# Nanobody substitutions at the interface with UDP-glucose 4-epimerase

The target is UDP-glucose 4-epimerase from Burkholderiaceae, and the sequence used may represent one domain of it. The site comprises a helical surface, the strand and loops near the N terminus, and part of another strand.

Target sequence: MALSGKVNDGDWSVAAVTHQVPGGFDCSIQISHPTPDGVFAHEFRHSSIFPNEREAVLAGLREGMVWVQLKMSKTLSM

Starting nanobody (VHH): QLQLVESGGGLVQPGGSLRLSCEASGFTISDLDVYWYRQAPGKQRELVAFILDDGSIDYADSVKGRFTISRDNAKNTVYLQMNSLRPEDTAIYYCVTLLFEGDTARAYWGKGTPVTVSS

In silico complex, binder last:
Amino acid sequence: MALSGKVNDGDWSVAAVTHQVPGGFDCSIQISHPTPDGVFAHEFRHSSIFPNEREAVLAGLREGMVWVQLKMSKTLSM
Amino acid sequence: QLQLVESGGGLVQPGGSLRLSCEASGFTISDLDVYWYRQAPGKQRELVAFILDDGSIDYADSVKGRFTISRDNAKNTVYLQMNSLRPEDTAIYYCVTLLFEGDTARAYWGKGTPVTVSS
């Protein structure tokens, strides 16, 4: 069973789900955040492969949280 | 069970300084990734700074050079030193960490500490 993680505060969210791959685990990162035109949602893969599944989840959530901050600061400033 | 308690907020003049504290109980702070977020009235919560369990640190561009995050393992506390404060820094400041509950990692938010910067 894959490990997962989720962070939200009502207006934005980040989720991470691990996948077993050659060499260990990577994760899919799913984010959503508001824009002037509605809710933006996006999914991407973490660039690293981790030997520990829990580390993959935490790294994915950290990456997603940083990503949302960068996008929201550029999008919402308009 | 994890508790994060922020303190150190208050009213300060522009150009002033405050030091916020995030004290953990139930966990060792050096095992946690700790993020500071803030929420200004009528705005979304935004990431301010973080310190990861391995000591890696970063800041939002809007505070870089003015804010400094640090960790004191003996006091089980992460600090946010806020210098050269501006009215736009007015917000409720929260510390946050990520923990697993079974197979799912979730965020645990502190209660927040209010900061007001006003002349």

All structures and outcomes here are computed, and none is confirmed by experiment. Each trial makes substitutions in the binder and is compared with the parent sequence, the best design up to that point. The starting nanobody has no reliably predicted position on the target.

## The CDR3 and CDR2 loops

Trial 1 introduces Asp103Ser + Ala105Val + Arg106Glu and ranks worse. Within CDR3, these substitutions remove an acid, enlarge a small hydrophobic side chain and reverse a positive charge. Neither design is placed with confidence, so contacts cannot explain the difference, and the starting design remains the parent sequence.

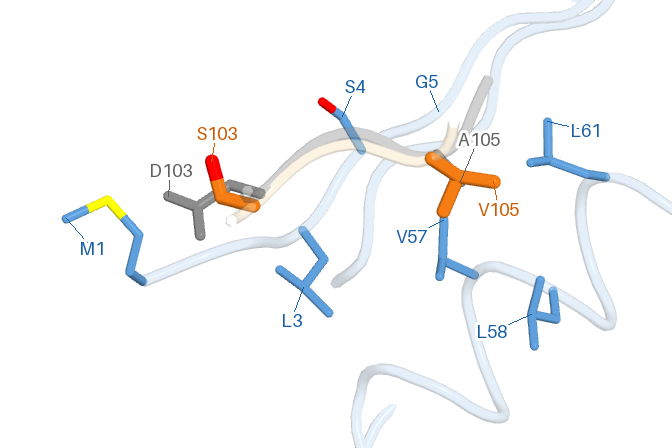
Ala105Val and Asp103Ser near target Leu3, Ser4, Val57 and Leu61, with old side chains gray, new ones orange and target residues blue. Here and below, any dashes link polar atoms that lie close in one sampled model; the text counts only contacts that most of the models share.

In trial 2, Leu52Ile + Phe100Leu + Ala105Val is disfavored by the calculation. CDR2 exchanges leucine for its isomer, while CDR3 loses an aromatic ring and gains a valine. All three positions stay hydrophobic, and the binding mode remains too uncertain to show which change is responsible.

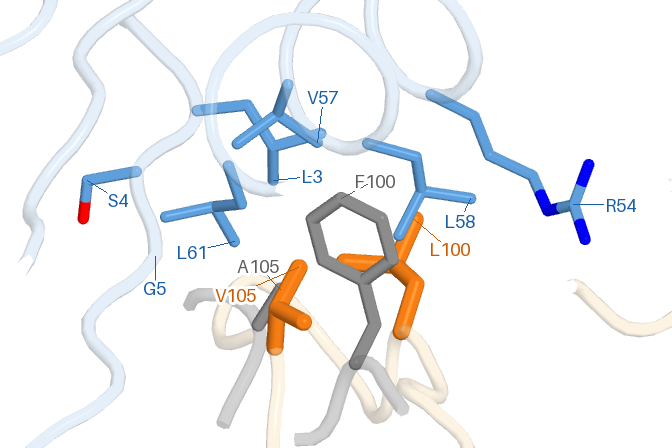
Ala105Val and Phe100Leu with target Leu3, Arg54, Val57, Leu58 and Leu61.

With Leu52Thr + Phe100Tyr + Ala107Phe in trial 3, predicted affinity decreases. Binder positions 52 and 100 acquire hydroxyl groups, and position 107 a bulky ring. No dependable placement emerges from this added polar and aromatic surface.

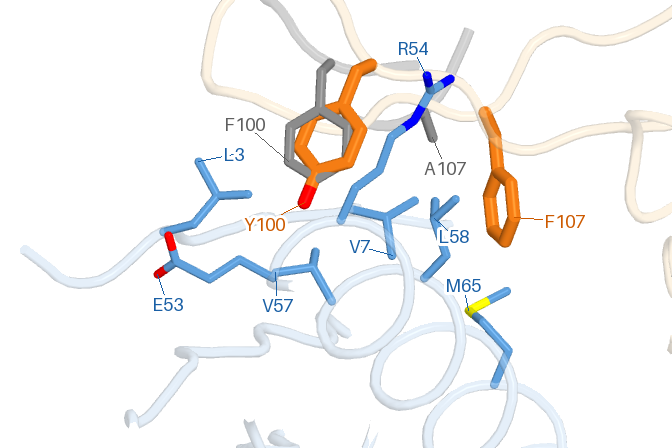
Phe100Tyr and Ala107Phe with target Val7, Arg54, Val57, Leu58 and Met65.

Trial 4 combines Asp103Ser + Ala105Val + Arg106Ser and ranks worse, again without a settled pose. It differs from trial 1 only in having a neutral serine at binder position 106, which suggests that the glutamate was not the sole difficulty there.

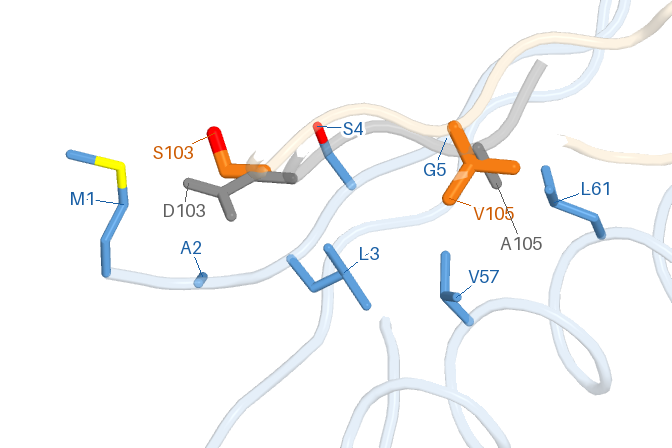
Ala105Val and Asp103Ser beside target Met1, Leu3, Ser4, Val57 and Leu61.

Leu52Asp + Phe100Asp + Ala107Leu, tested in trial 5, is disfavored. Two hydrophobic side chains become acids, and an alanine in CDR3 grows to leucine. Carboxylates are generally costly to bury, although without a reliable complex that explanation remains conjecture.

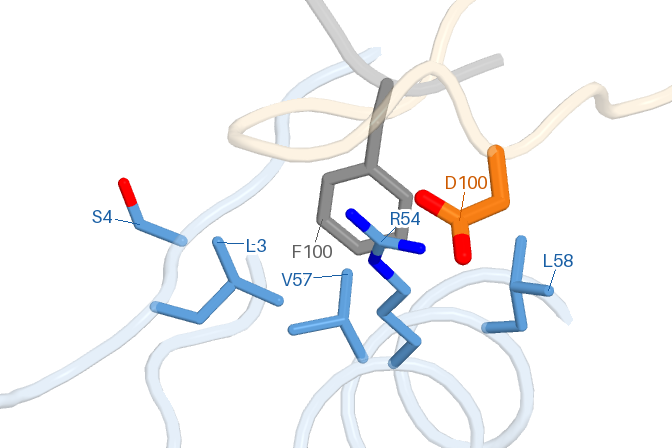
Phe100Asp with target Leu3, Ser4, Arg54, Val57 and Leu58.

Trial 6 makes Leu98Trp + Phe100Leu + Asp103Ser, and predicted affinity decreases. CDR3 gains a large ring at position 98, loses one at position 100 and sheds a negative charge. The variant has no trustworthy contacts from which to assign a cause.

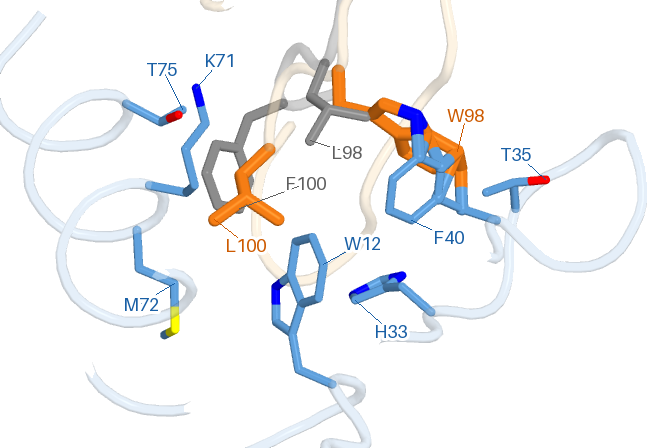
Phe100Leu and Leu98Trp, with the old binder superimposed on the new pose, near target Trp12, His33, Phe40 and Met72.

In trial 7, Phe50Leu + Asp103Glu leaves the ranking essentially unchanged. The CDR2 side chain becomes smaller but stays hydrophobic, and the CDR3 acid lengthens by a methylene group. The placement is still unresolved, and the starting design is kept.

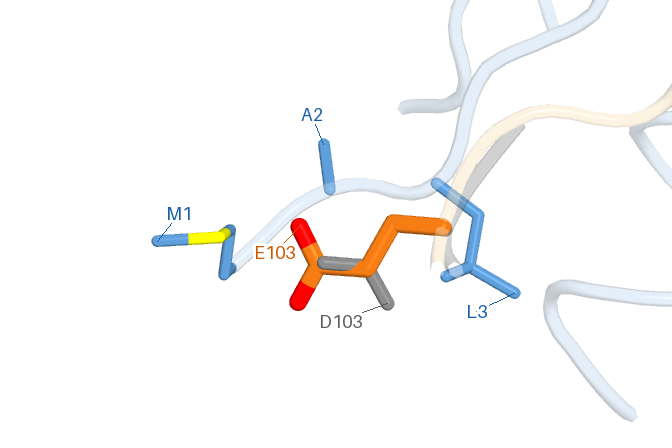
Asp103Glu beside target Met1, Ala2 and Leu3.

## The CDR loops and the helical surface

Trial 8 introduces Asp33Glu + Ile57Thr, and the modelled interface improves greatly. The nanobody now adopts a defined pose, in which Glu33 of CDR1 forms a salt bridge with target Arg62. Binder Thr57, in CDR2, makes no persistent contact with the target.

Glutamate reaches farther than aspartate and may therefore meet the arginine more easily. The threonine could contribute indirectly, however, and the two substitutions are not tested separately. Both are carried forward in the new parent sequence.

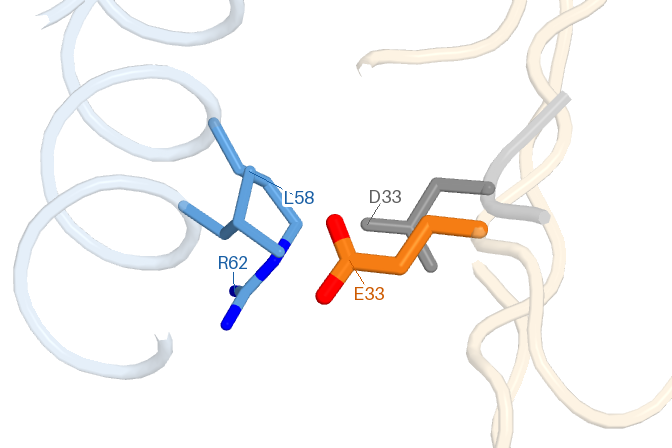
Asp33Glu with target Leu58 and Arg62.

With Phe50Ile + Phe100Val + Ala105Leu in trial 9, predicted affinity decreases sharply. In the parent sequence, binder Phe50 rests against target Arg62 and Val66, and binder Phe100 lies on target Leu3, Arg54, Val57 and Leu58. Binder Ala105 forms main-chain hydrogen bonds with the backbone of target Ser4 and Lys6. The variant loses the defined pose, possibly because short, branched side chains cannot cover the surfaces that the rings occupy, although the larger leucine may also interfere.

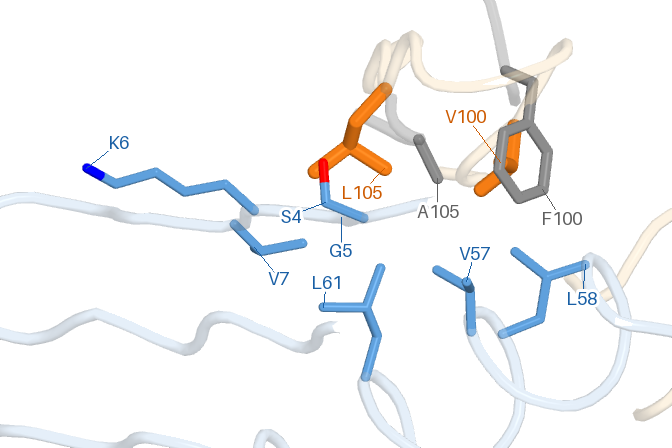
Ala105Leu and Phe100Val, superimposed on the parent pose, with target Ser4, Lys6, Val57, Leu58 and Leu61.

Trial 10 tests Phe50Gln + Leu52Tyr, which ranks far worse. Both original CDR2 side chains lie against target Arg62, the partner of binder Glu33, and the variant can no longer be placed reliably. An arginine offers nonpolar surface along its stem, so a polar glutamine or a bulkier tyrosine may fit poorly there. The design from trial 8 stands.

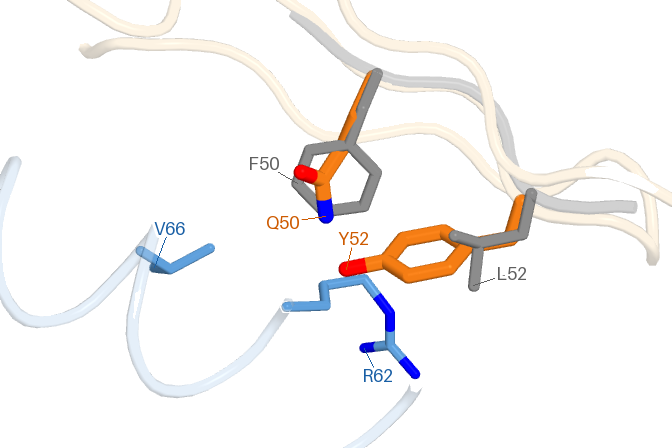
Phe50Gln and Leu52Tyr, superimposed on the parent pose, with target Arg62 and Val66.

## CDR3 and the N-terminal strand

In trial 11, Asp103Arg + Thr104Glu + Ala105Val is favored by the calculation. Like the aspartate it replaces, binder Arg103 contacts target Leu3 and pairs through its backbone with target Ser4. It adds a salt bridge with target Glu53, and it both lies against target Met1 and hydrogen-bonds to that residue's backbone. Binder Val105 keeps the main-chain bonds to target Ser4 and Lys6 while gaining hydrophobic contact with target Val57 and Leu61. Binder Glu104 only grazes target Ser4, to which the threonine was hydrogen-bonded.

Elsewhere, binder Gln44 in the framework gains contact with target Asp11, Trp12 and Pro34. Binder Arg45 loses its salt bridge with target Asp9, and binder Phe100 no longer touches target Leu3.

Charge complementarity and fuller packing plausibly outweigh these losses, but no single substitution can be credited. Ala105Val also appears in the disfavored trials 1, 2 and 4, so any benefit from it may depend on the surrounding sequence. All three substitutions enter the parent sequence.

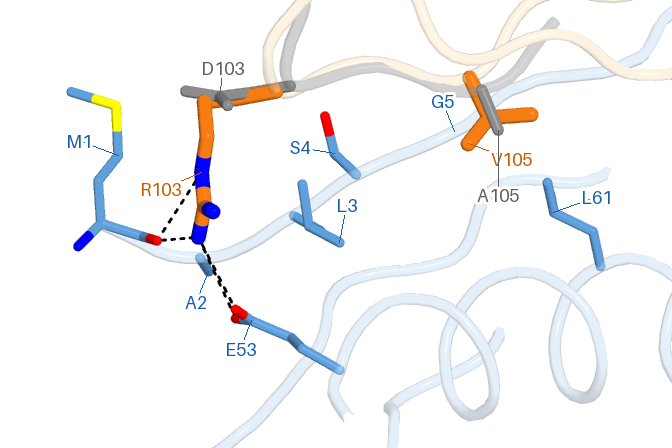
Ala105Val and Asp103Arg with target Met1, Leu3, Ser4, Glu53 and Leu61.

## CDR3 and neighboring positions in CDR1 and CDR2

Trial 12 makes Tyr35Phe + Leu98Tyr + Arg103Tyr, and the modelled interface deteriorates severely. In the parent sequence, Tyr35 of CDR1 lies against target Arg62 and Met65, and Leu98 of CDR3 against target Leu58 and Leu61. The variant has no dependable pose. A tyrosine at binder position 98 may crowd the target leucines, and one at position 103 cannot form the salt bridge with target Glu53. The effect of removing the hydroxyl at binder position 35 is not isolated.

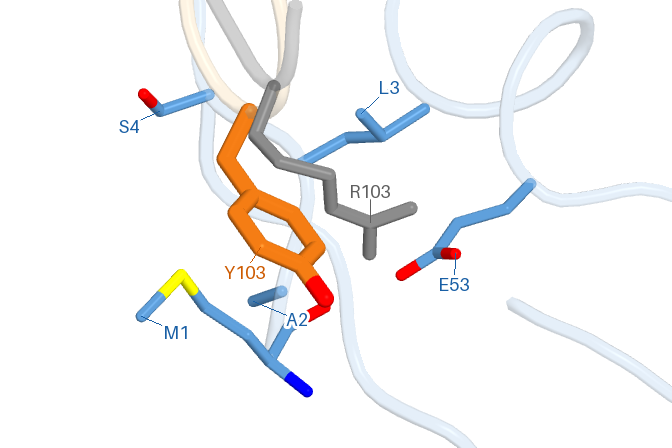
Arg103Tyr, superimposed on the parent pose, with target Met1, Leu3, Ser4 and Glu53.

Val105Arg + Ala107Glu, in trial 13, is strongly disfavored. Binder Val105 and Ala107 face nonpolar side chains, the former meeting target Val57 and Leu61 and the latter target Val7. Long, charged replacements probably suit this surface poorly and may disturb the backbone pairing with the target strand, consistent with the loss of a defined placement.

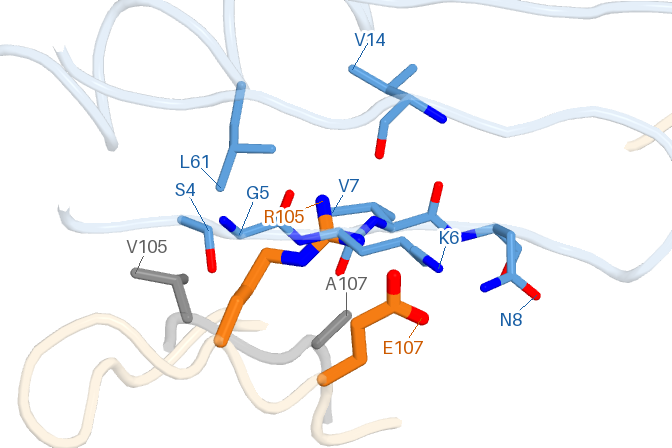
Val105Arg and Ala107Glu, superimposed on the parent pose, with target Ser4, Lys6, Val7 and Leu61.

With Leu52Ile + Leu98Asn + Arg103Thr in trial 14, predicted affinity decreases steeply, and the pose becomes uncertain. Asparagine puts a polar amide where binder Leu98 meets target Leu58 and Leu61, while threonine lacks the reach and charge to pair with target Glu53. Either could account for the result, as could altered packing between binder position 52 and target Arg62.

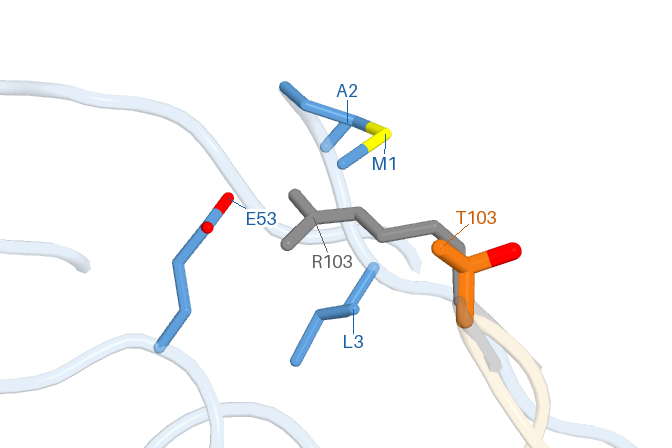
Arg103Thr with target Met1, Ala2, Leu3 and Glu53.

Trial 15 combines Tyr35Asn + Val105Asn + Ala107Asp and ranks far worse. It removes the binder ring that lies on target Arg62 and Met65, and introduces polar groups at the positions that face target Val57, Leu61 and Val7. No reliable complex is predicted, plausibly because hydrophobic contact is weakened on both the helical surface and the strand.

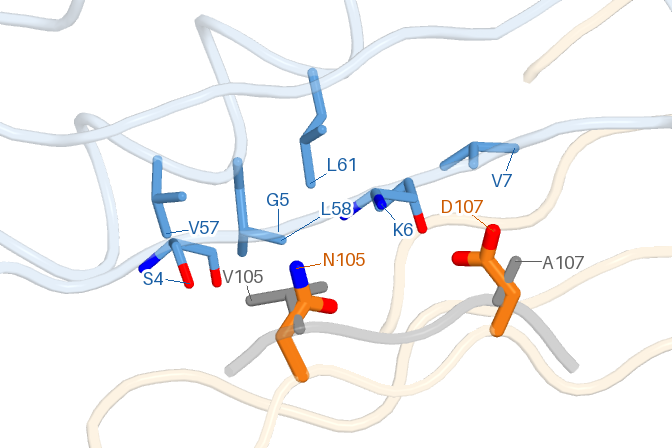
Val105Asn and Ala107Asp, superimposed on the parent pose, with target Ser4, Lys6, Val7, Val57 and Leu61.

In trial 16, Tyr35Asp + Leu98Asp causes the modelled interface to deteriorate greatly, leaving no settled binding mode. Short acids replace the side chains that cover target Leu58, Leu61, Arg62 and Met65. Although the arginine offers a positive charge nearby, lost packing and the cost of stripping water from carboxylates probably dominate. The parent sequence is retained.

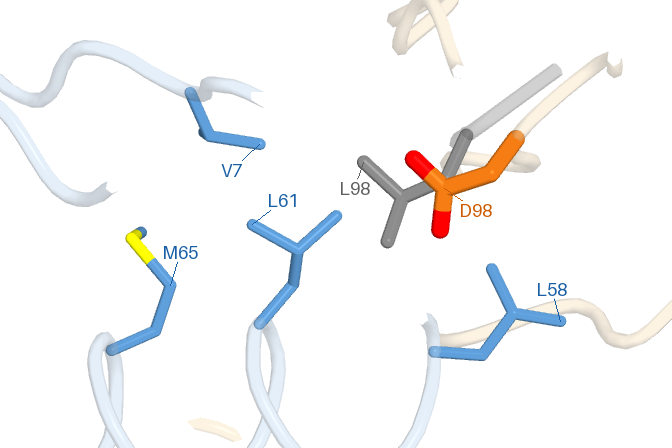
Leu98Asp with target Val7, Leu58, Leu61 and Met65.

## The interface as a whole

The best design is that of trial 11, which carries Asp33Glu + Ile57Thr + Asp103Arg + Thr104Glu + Ala105Val. It ranks far better than the starting nanobody, and its interface is predicted with moderate confidence.

Final sequence: QLQLVESGGGLVQPGGSLRLSCEASGFTISDLEVYWYRQAPGKQRELVAFILDDGSTDYADSVKGRFTISRDNAKNTVYLQMNSLRPEDTAIYYCVTLLFEGREVRAYWGKGTPVTVSS

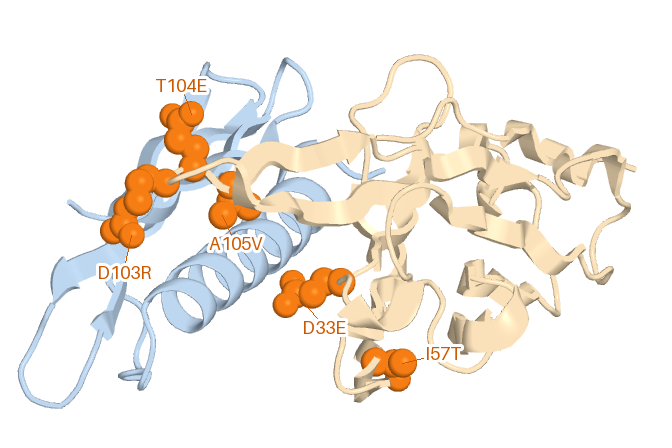
The final complex, with the target pale blue, the binder pale orange and the side chains that differ from the start as orange spheres.

The predictions favor a binder that covers the hydrophobic helical surface and complements its charged residues. Binder Leu98, Phe100 and Val105 supply aliphatic and aromatic side chains over target Val57, Leu58 and Leu61. Target Arg62 pairs with a long acid, binder Glu33, and is flanked by binder Tyr35, Phe50 and Leu52. Target Glu53 pairs with a long basic side chain, binder Arg103. The CDR3 backbone at positions 103 and 105 hydrogen-bonds along the N-terminal strand, while the small binder Ala107 sits against target Val7.

The framework also takes part, although no trial varies it. Binder Tyr37, Gln44, Arg45 and Trp109 gather around target Trp12, and binder Glu46 and Leu47 hydrogen-bond to target Gln69.

The calculation disfavors combinations that put polar or charged side chains at binder positions 98, 105 and 107, or that replace Arg103 with a neutral residue. Once the pose is defined, it also disfavors those that remove the rings at binder positions 35, 50 and 100. Because every trial changes several residues, these preferences are inferences. Together they point to close-fitting nonpolar and aromatic side chains, intact backbone pairing with the strand, and charges placed where the target offers an opposite charge within reach.